Target: dihydrodipicolinate reductase from unclassified Rhodospirillaceae, possibly a single domain of it.

Target sequence: MRTVVPILIYLVLSFSAQASSEFLTSKEIKNRVAAGPLMIKSSADYEFPVELTILANGSLEGVSANGYYDVGRWWIKGDLLCHKWDSWFDGFRKCYGVAVKTDALELEKPTSLNFTKGKTRLK

Starting minibinder sequence: QQPFSERVIEELYRLMARARRLRAERAGGGGDREAERAIKRQMQRVLRGMSSEARAYMFRQALERLSQQ

Co-folded model of the target and the binder:
Amino acid sequence: MRTVVPILIYLVLSFSAQASSEFLTSKEIKNRVAAGPLMIKSSADYEFPVELTILANGSLEGVSANGYYDVGRWWIKGDLLCHKWDSWFDGFRKCYGVAVKTDALELEKPTSLNFTKGKTRLK
Amino acid sequence: QQPFSERVIEELYRLMARARRLRAERAGGGGDREAERAIKRQMQRVLRGMSSEARAYMFRQALERLSQQ
């Protein structure tokens, strides 16, 4: 009696392709922001969801879901997007991976499994 | 005559554009942090009395408009 062995093979191939596209590299972030202001969503560490816009000149702007606005600076460290707001988080520096989601880019806390080259330490 | 929401979005857009210019000057070694703070105060005045949802909507529309340039 034969069972469905080919299905497992297709699932393995699909899983491998998804893993390779989970996070943007530094080059991909730079290329996207060079084409114009880049919008990224975040709820990592934020009390409310935030929509960030980063600019090629290192500027950062953001709007929270509860109706606040702030500005700041961003930069790349390894494959992480680091930022510092004028007000939010008391101006502490924070660094995140930029994850590719179905309909958005999102900030996510880095893990060792997702970043093989980065040597960034969160503060 | 423009609707009220459009006047608010347009004013926020202009304030954000001015803030972007001031931030660019600050990165070059110049800058006027008091002017930037004054812009933020004016944004608060423009949005006075609005709900959190309305404020978020107005900010998002202004920022999207500015980012499409």

All structures and binding changes here come from computation, not experiment.

## Mutant 1: R20Y

Q: What does R20Y, in the binder's first helix, do to the starting design?

A: It is predicted to diminish binding greatly. R20 lies against target L55 and E61, forming a salt bridge with the latter. Tyrosine cannot supply that charge, a likely cause, though the mutant has no reliable modelled placement. The starting design remains the incumbent.

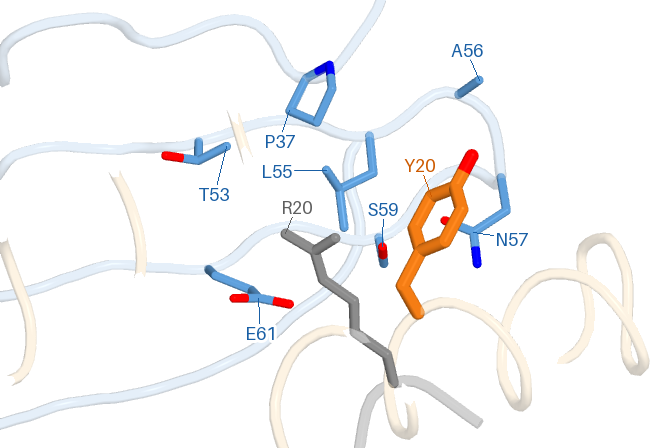
R20Y near target L55 and E61, with the old side chain gray, the new one orange and target residues blue. Throughout, dashed lines are the polar contacts of just the one model drawn; the text follows the consensus of the predictions, so the two can differ.

## Mutant 2: S52G

Q: How does S52G, in helix 3, compare with the incumbent?

A: The modelled interaction gets stronger. Serine rests against target N66, whereas glycine makes a backbone-to-backbone hydrogen bond with target G67. A local backbone adjustment may be responsible. S52G is carried forward.

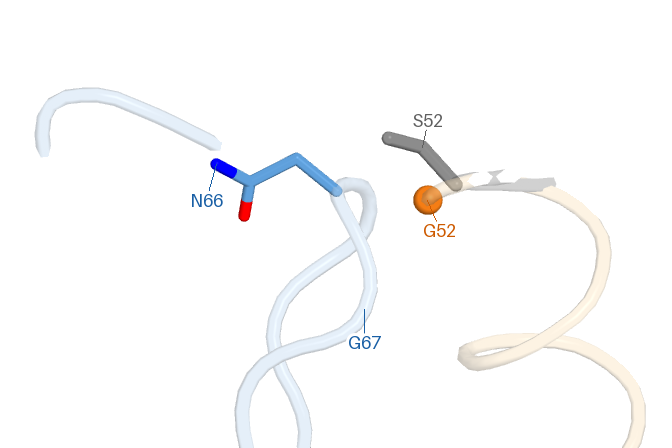
S52G with target N66 and G67.

## Mutant 3: R55Y

Q: What follows from R55Y in the same helix?

A: The predicted effect is strongly negative. R55 lies along target G67 and hydrogen-bonds to its backbone. A rigid ring probably cannot reproduce the reach and bonding geometry of arginine, but the mutant's position is too uncertain to check this. R55 stays.

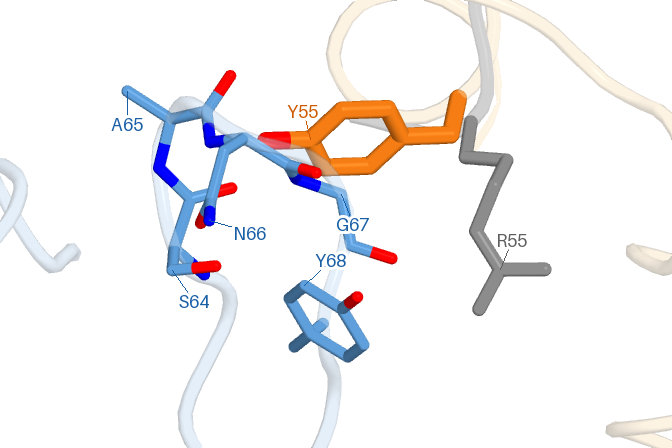
R55Y laid onto the earlier design's pose, near target N66, G67 and Y68.

## Mutant 4: A24L

Q: How does the binder respond to A24L in helix 1?

A: The mutation is computed to be unfavorable. Leucine only grazes target N57, just as alanine does, while binder R60 loses contact with target E51. The added bulk may shift the binder without gaining useful packing. A24 is kept.

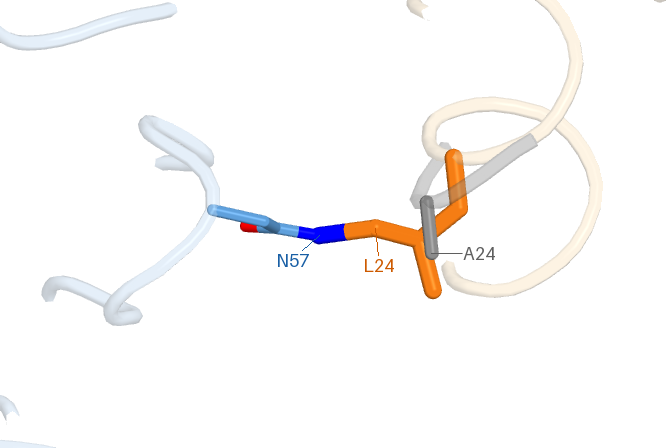
A24L beside target N57.

## Mutant 5: R55H

Q: What happens with R55H in helix 3?

A: The modelled interaction gets much weaker, and no trustworthy complex emerges. Histidine can donate hydrogen bonds, but it is short and mostly uncharged. Together with R55Y, this suggests that the backbone of target G67 is best met by a long, flexible donor. The incumbent stands.

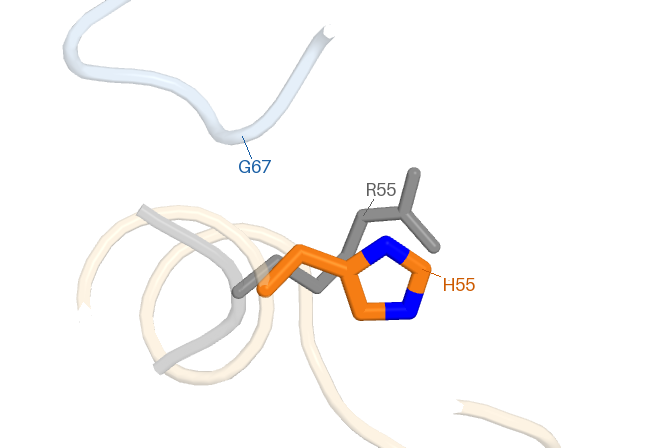
R55H beside target G67.

## Mutant 6: F59E

Q: What is the effect of F59E in helix 3?

A: It is computed to be highly unfavorable. F59 covers target V63, G67 and Y69, a largely nonpolar patch where burying a carboxylate would presumably be costly. The mutant cannot be placed with confidence and is dropped.

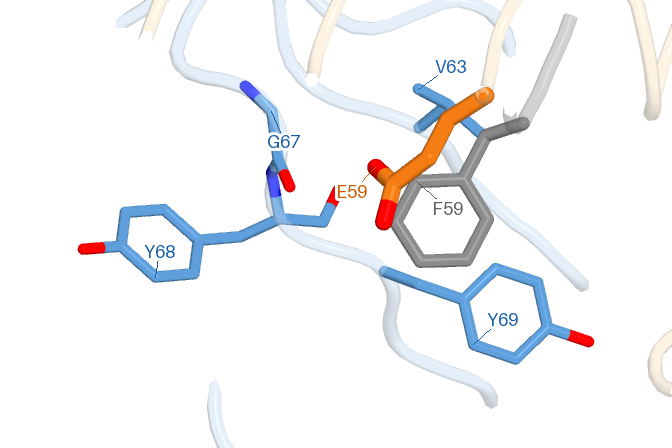
F59E with target V63, G67, Y68 and Y69.

## Mutant 7: F59L

Q: And what of F59L at the same position?

A: This mutation is predicted to boost binding. Leucine meets the same target residues, V63, G67 and Y69, so the contacts alone do not explain the gain. The patch appears to need a hydrophobic partner, though not an aromatic one. F59L joins S52G in the incumbent.

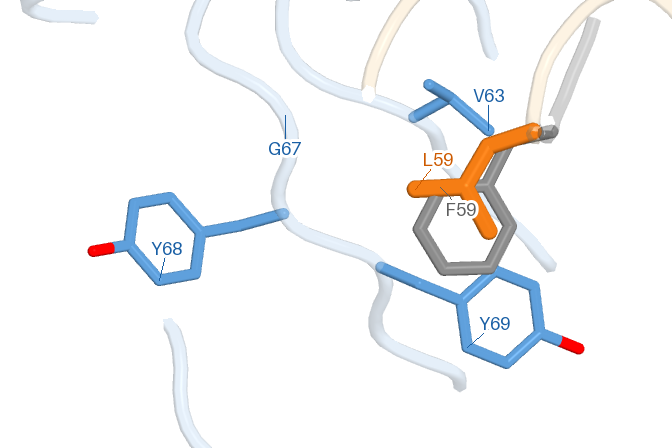
F59L with target V63, G67, Y68 and Y69.

## Mutant 8: R23L

Q: How does R23L, in helix 1, fare?

A: The predicted effect is positive. Arginine hydrogen-bonds to target S59 and leans on target V71; leucine gives up the bond and nestles against both. Elsewhere, binder R20 reaches target P37, binder A27 meets target N57, and binder R26 forms a salt bridge with target D86, while binder S67 loses its hold on P37. Nonpolar packing may seat the helix better. R23L enters the incumbent.

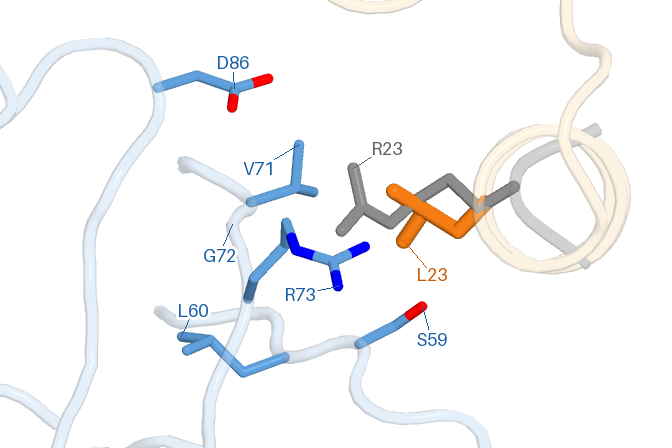
R23L with target S59, V71, R73 and D86.

## Mutant 9: L23Q

Q: What does L23Q do at this helix 1 site?

A: The modelled interaction gets far weaker, leaving no dependable binding arrangement. Glutamine is close to leucine in size but would bring a polar amide to target S59 and V71. It probably lacks the nonpolar surface offered by leucine, or even by arginine's longer stem. L23 remains.

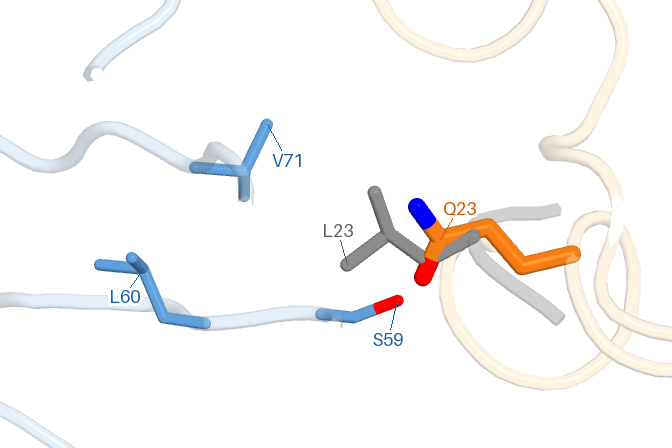
L23Q laid onto the earlier design's pose, with target S59, L60 and V71.

## Mutant 10: L23A

Q: How does L23A compare with the incumbent?

A: It is predicted to diminish binding, though less severely than L23Q. Alanine loses target V71 and only brushes target N57 and S59. A new contact between binder K40 and target Y69 does not make up for this. The site seems to need size as well as hydrophobicity, and leucine stays.

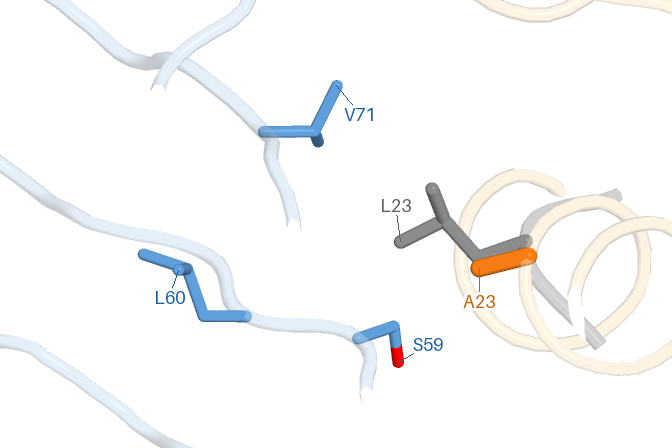
L23A with target S59, L60 and V71.

## Mutant 11: R60Y

Q: What comes of R60Y in helix 3?

A: Predicted binding is about the same. R60 touches target E51 and V63, and tyrosine keeps only E51. Arginine makes no salt bridge here, which may be why its charge is dispensable. The incumbent keeps R60.

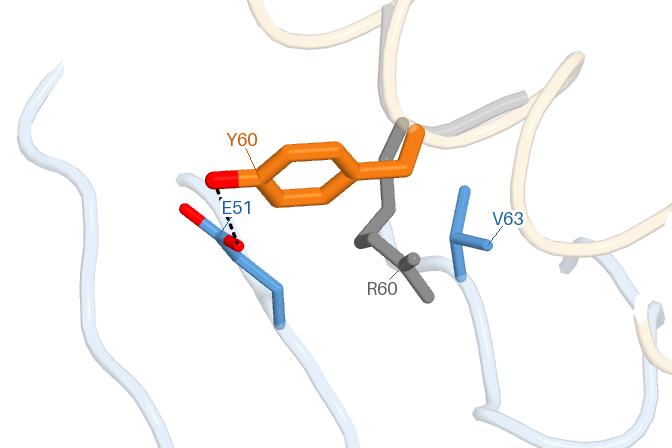
R60Y with target E51 and V63.

## Mutant 12: R20W

Q: What does R20W, in helix 1, do to the incumbent?

A: The predicted effect is large and negative. Tryptophan still lies against target L55, but loses target P37 and both the packing and the salt bridge with target E61. Binder A27 also parts from target N57. As with R20Y, a ring appears unable to replace the charge pair, so R20 is retained.

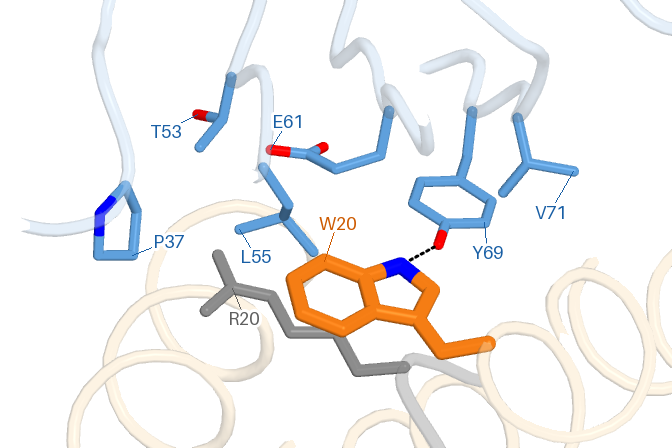
R20W with target P37, L55 and E61.

## Mutant 13: E64I

Q: How does E64I, in helix 3, affect the design?

A: The modelled interaction hardly changes. Isoleucine preserves the contact with target M39 and removes a negative charge near target E51, while binder R20 loses target P37. Either the repulsion is mild or the changes offset each other. The mutation is not adopted.

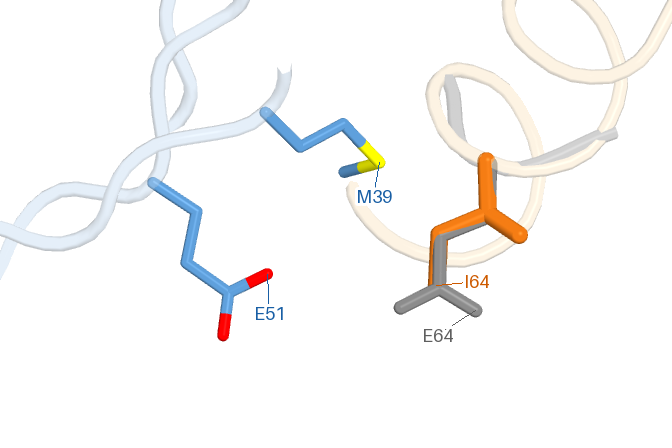
E64I with target M39 and E51.

## Mutant 14: R33I

Q: What is the result of R33I in helix 2?

A: It is computed to be roughly neutral. R33 forms a salt bridge with D86 on a target loop, whereas isoleucine makes no lasting contact. That bridge seems to contribute little, perhaps because it is exposed to water. The incumbent is unchanged.

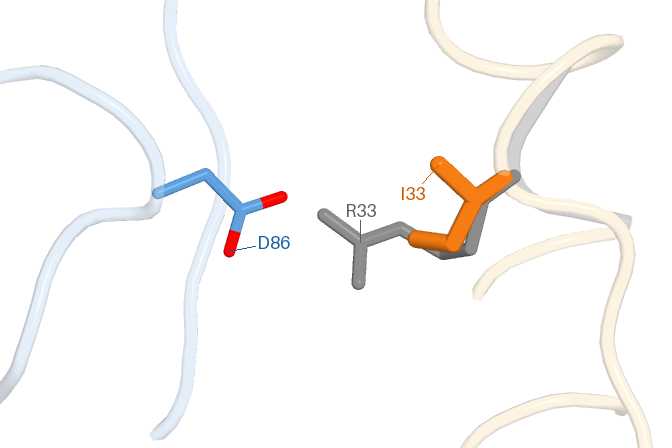
R33I near target D86.

## Mutant 15: E36R

Q: What does the charge reversal E36R do in helix 2?

A: The predicted effect is negligible. A repulsive pairing with target D86 becomes a salt bridge, but binder R26 loses its own bridge to D86 and sits near the positive target R73. Binder R20 also loses packing with target P37 and E61, while binder K40 and S67 pick up target Y69 and P37, respectively. These exchanges may cancel, and E36 stays.

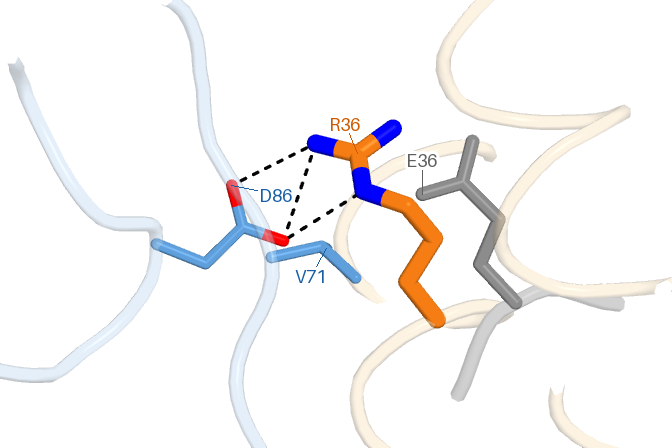
E36R with target V71 and D86.

## Mutant 16: S67Q

Q: How does S67Q, near the end of helix 3, turn out?

A: Computed binding stays essentially level. Serine skims target P37, M39 and T53, and glutamine skims just P37 and T53. Neither engages firmly, as expected at the edge of an interface. S67 is kept.

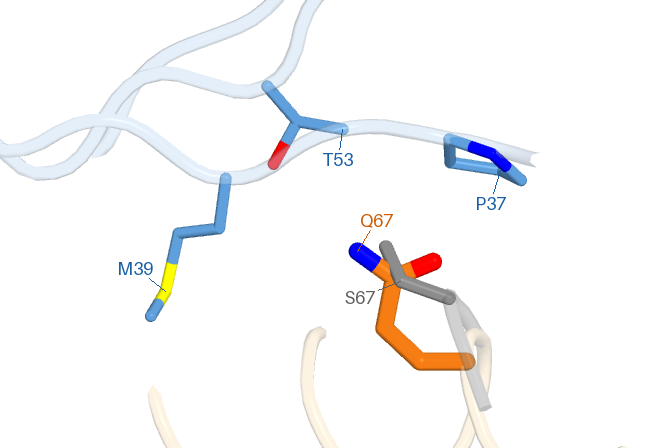
S67Q with target P37, M39 and T53.

## Mutant 17: G52Y

Q: What happens with G52Y in helix 3?

A: The modelled interaction is about as strong as before. In this incumbent, G52 has only glancing contact with target A65, N66 and G67, while tyrosine rests on N66. Binder L63 gains target V63, and binder L59 loses target Y69. Since a large ring is tolerated, small size alone cannot explain glycine's earlier advantage over serine. G52 remains.

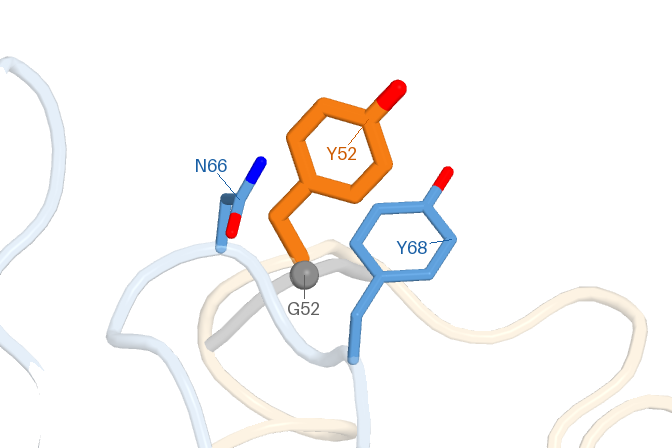
G52Y with target N66 and Y68.

## What the target wants

The best design carries R23L/S52G/F59L and is predicted to bind far more strongly than the start, with a confidently modelled interface.

Final sequence: QQPFSERVIEELYRLMARARRLLAERAGGGGDREAERAIKRQMQRVLRGMSGEARAYMLRQALERLSQQ

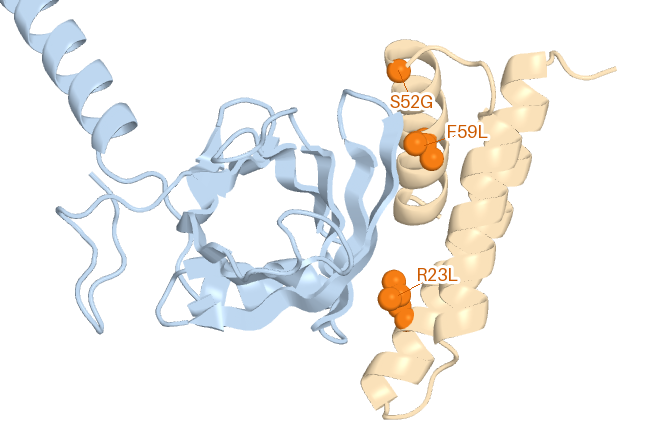
The final complex, with the target pale blue, the binder pale orange and side chains that differ from the start as orange spheres.

The predictions favor two nonpolar anchors on the target's strands: binder L23 against target S59 and V71, and binder L59 against target V63, G67, Y68 and Y69. They also favor two arginines: binder R20, salt-bridged to target E61, and binder R55, hydrogen-bonded to the backbone of target G67. Binder M16 and M43 contact target Y69, and binder K40 pairs with target D70, but their importance is untested.

At binder position 52, glycine is preferred to serine, and tyrosine does about as well as glycine. Positions 33, 36, 60, 64 and 67 tolerate the mutations tried, and adjusting charges near target D86 or E51 brings no net predicted gain. The predictions argue against rings in place of R20 or R55, a negative charge at 59, glutamine or alanine at 23, and the extra bulk of leucine at 24.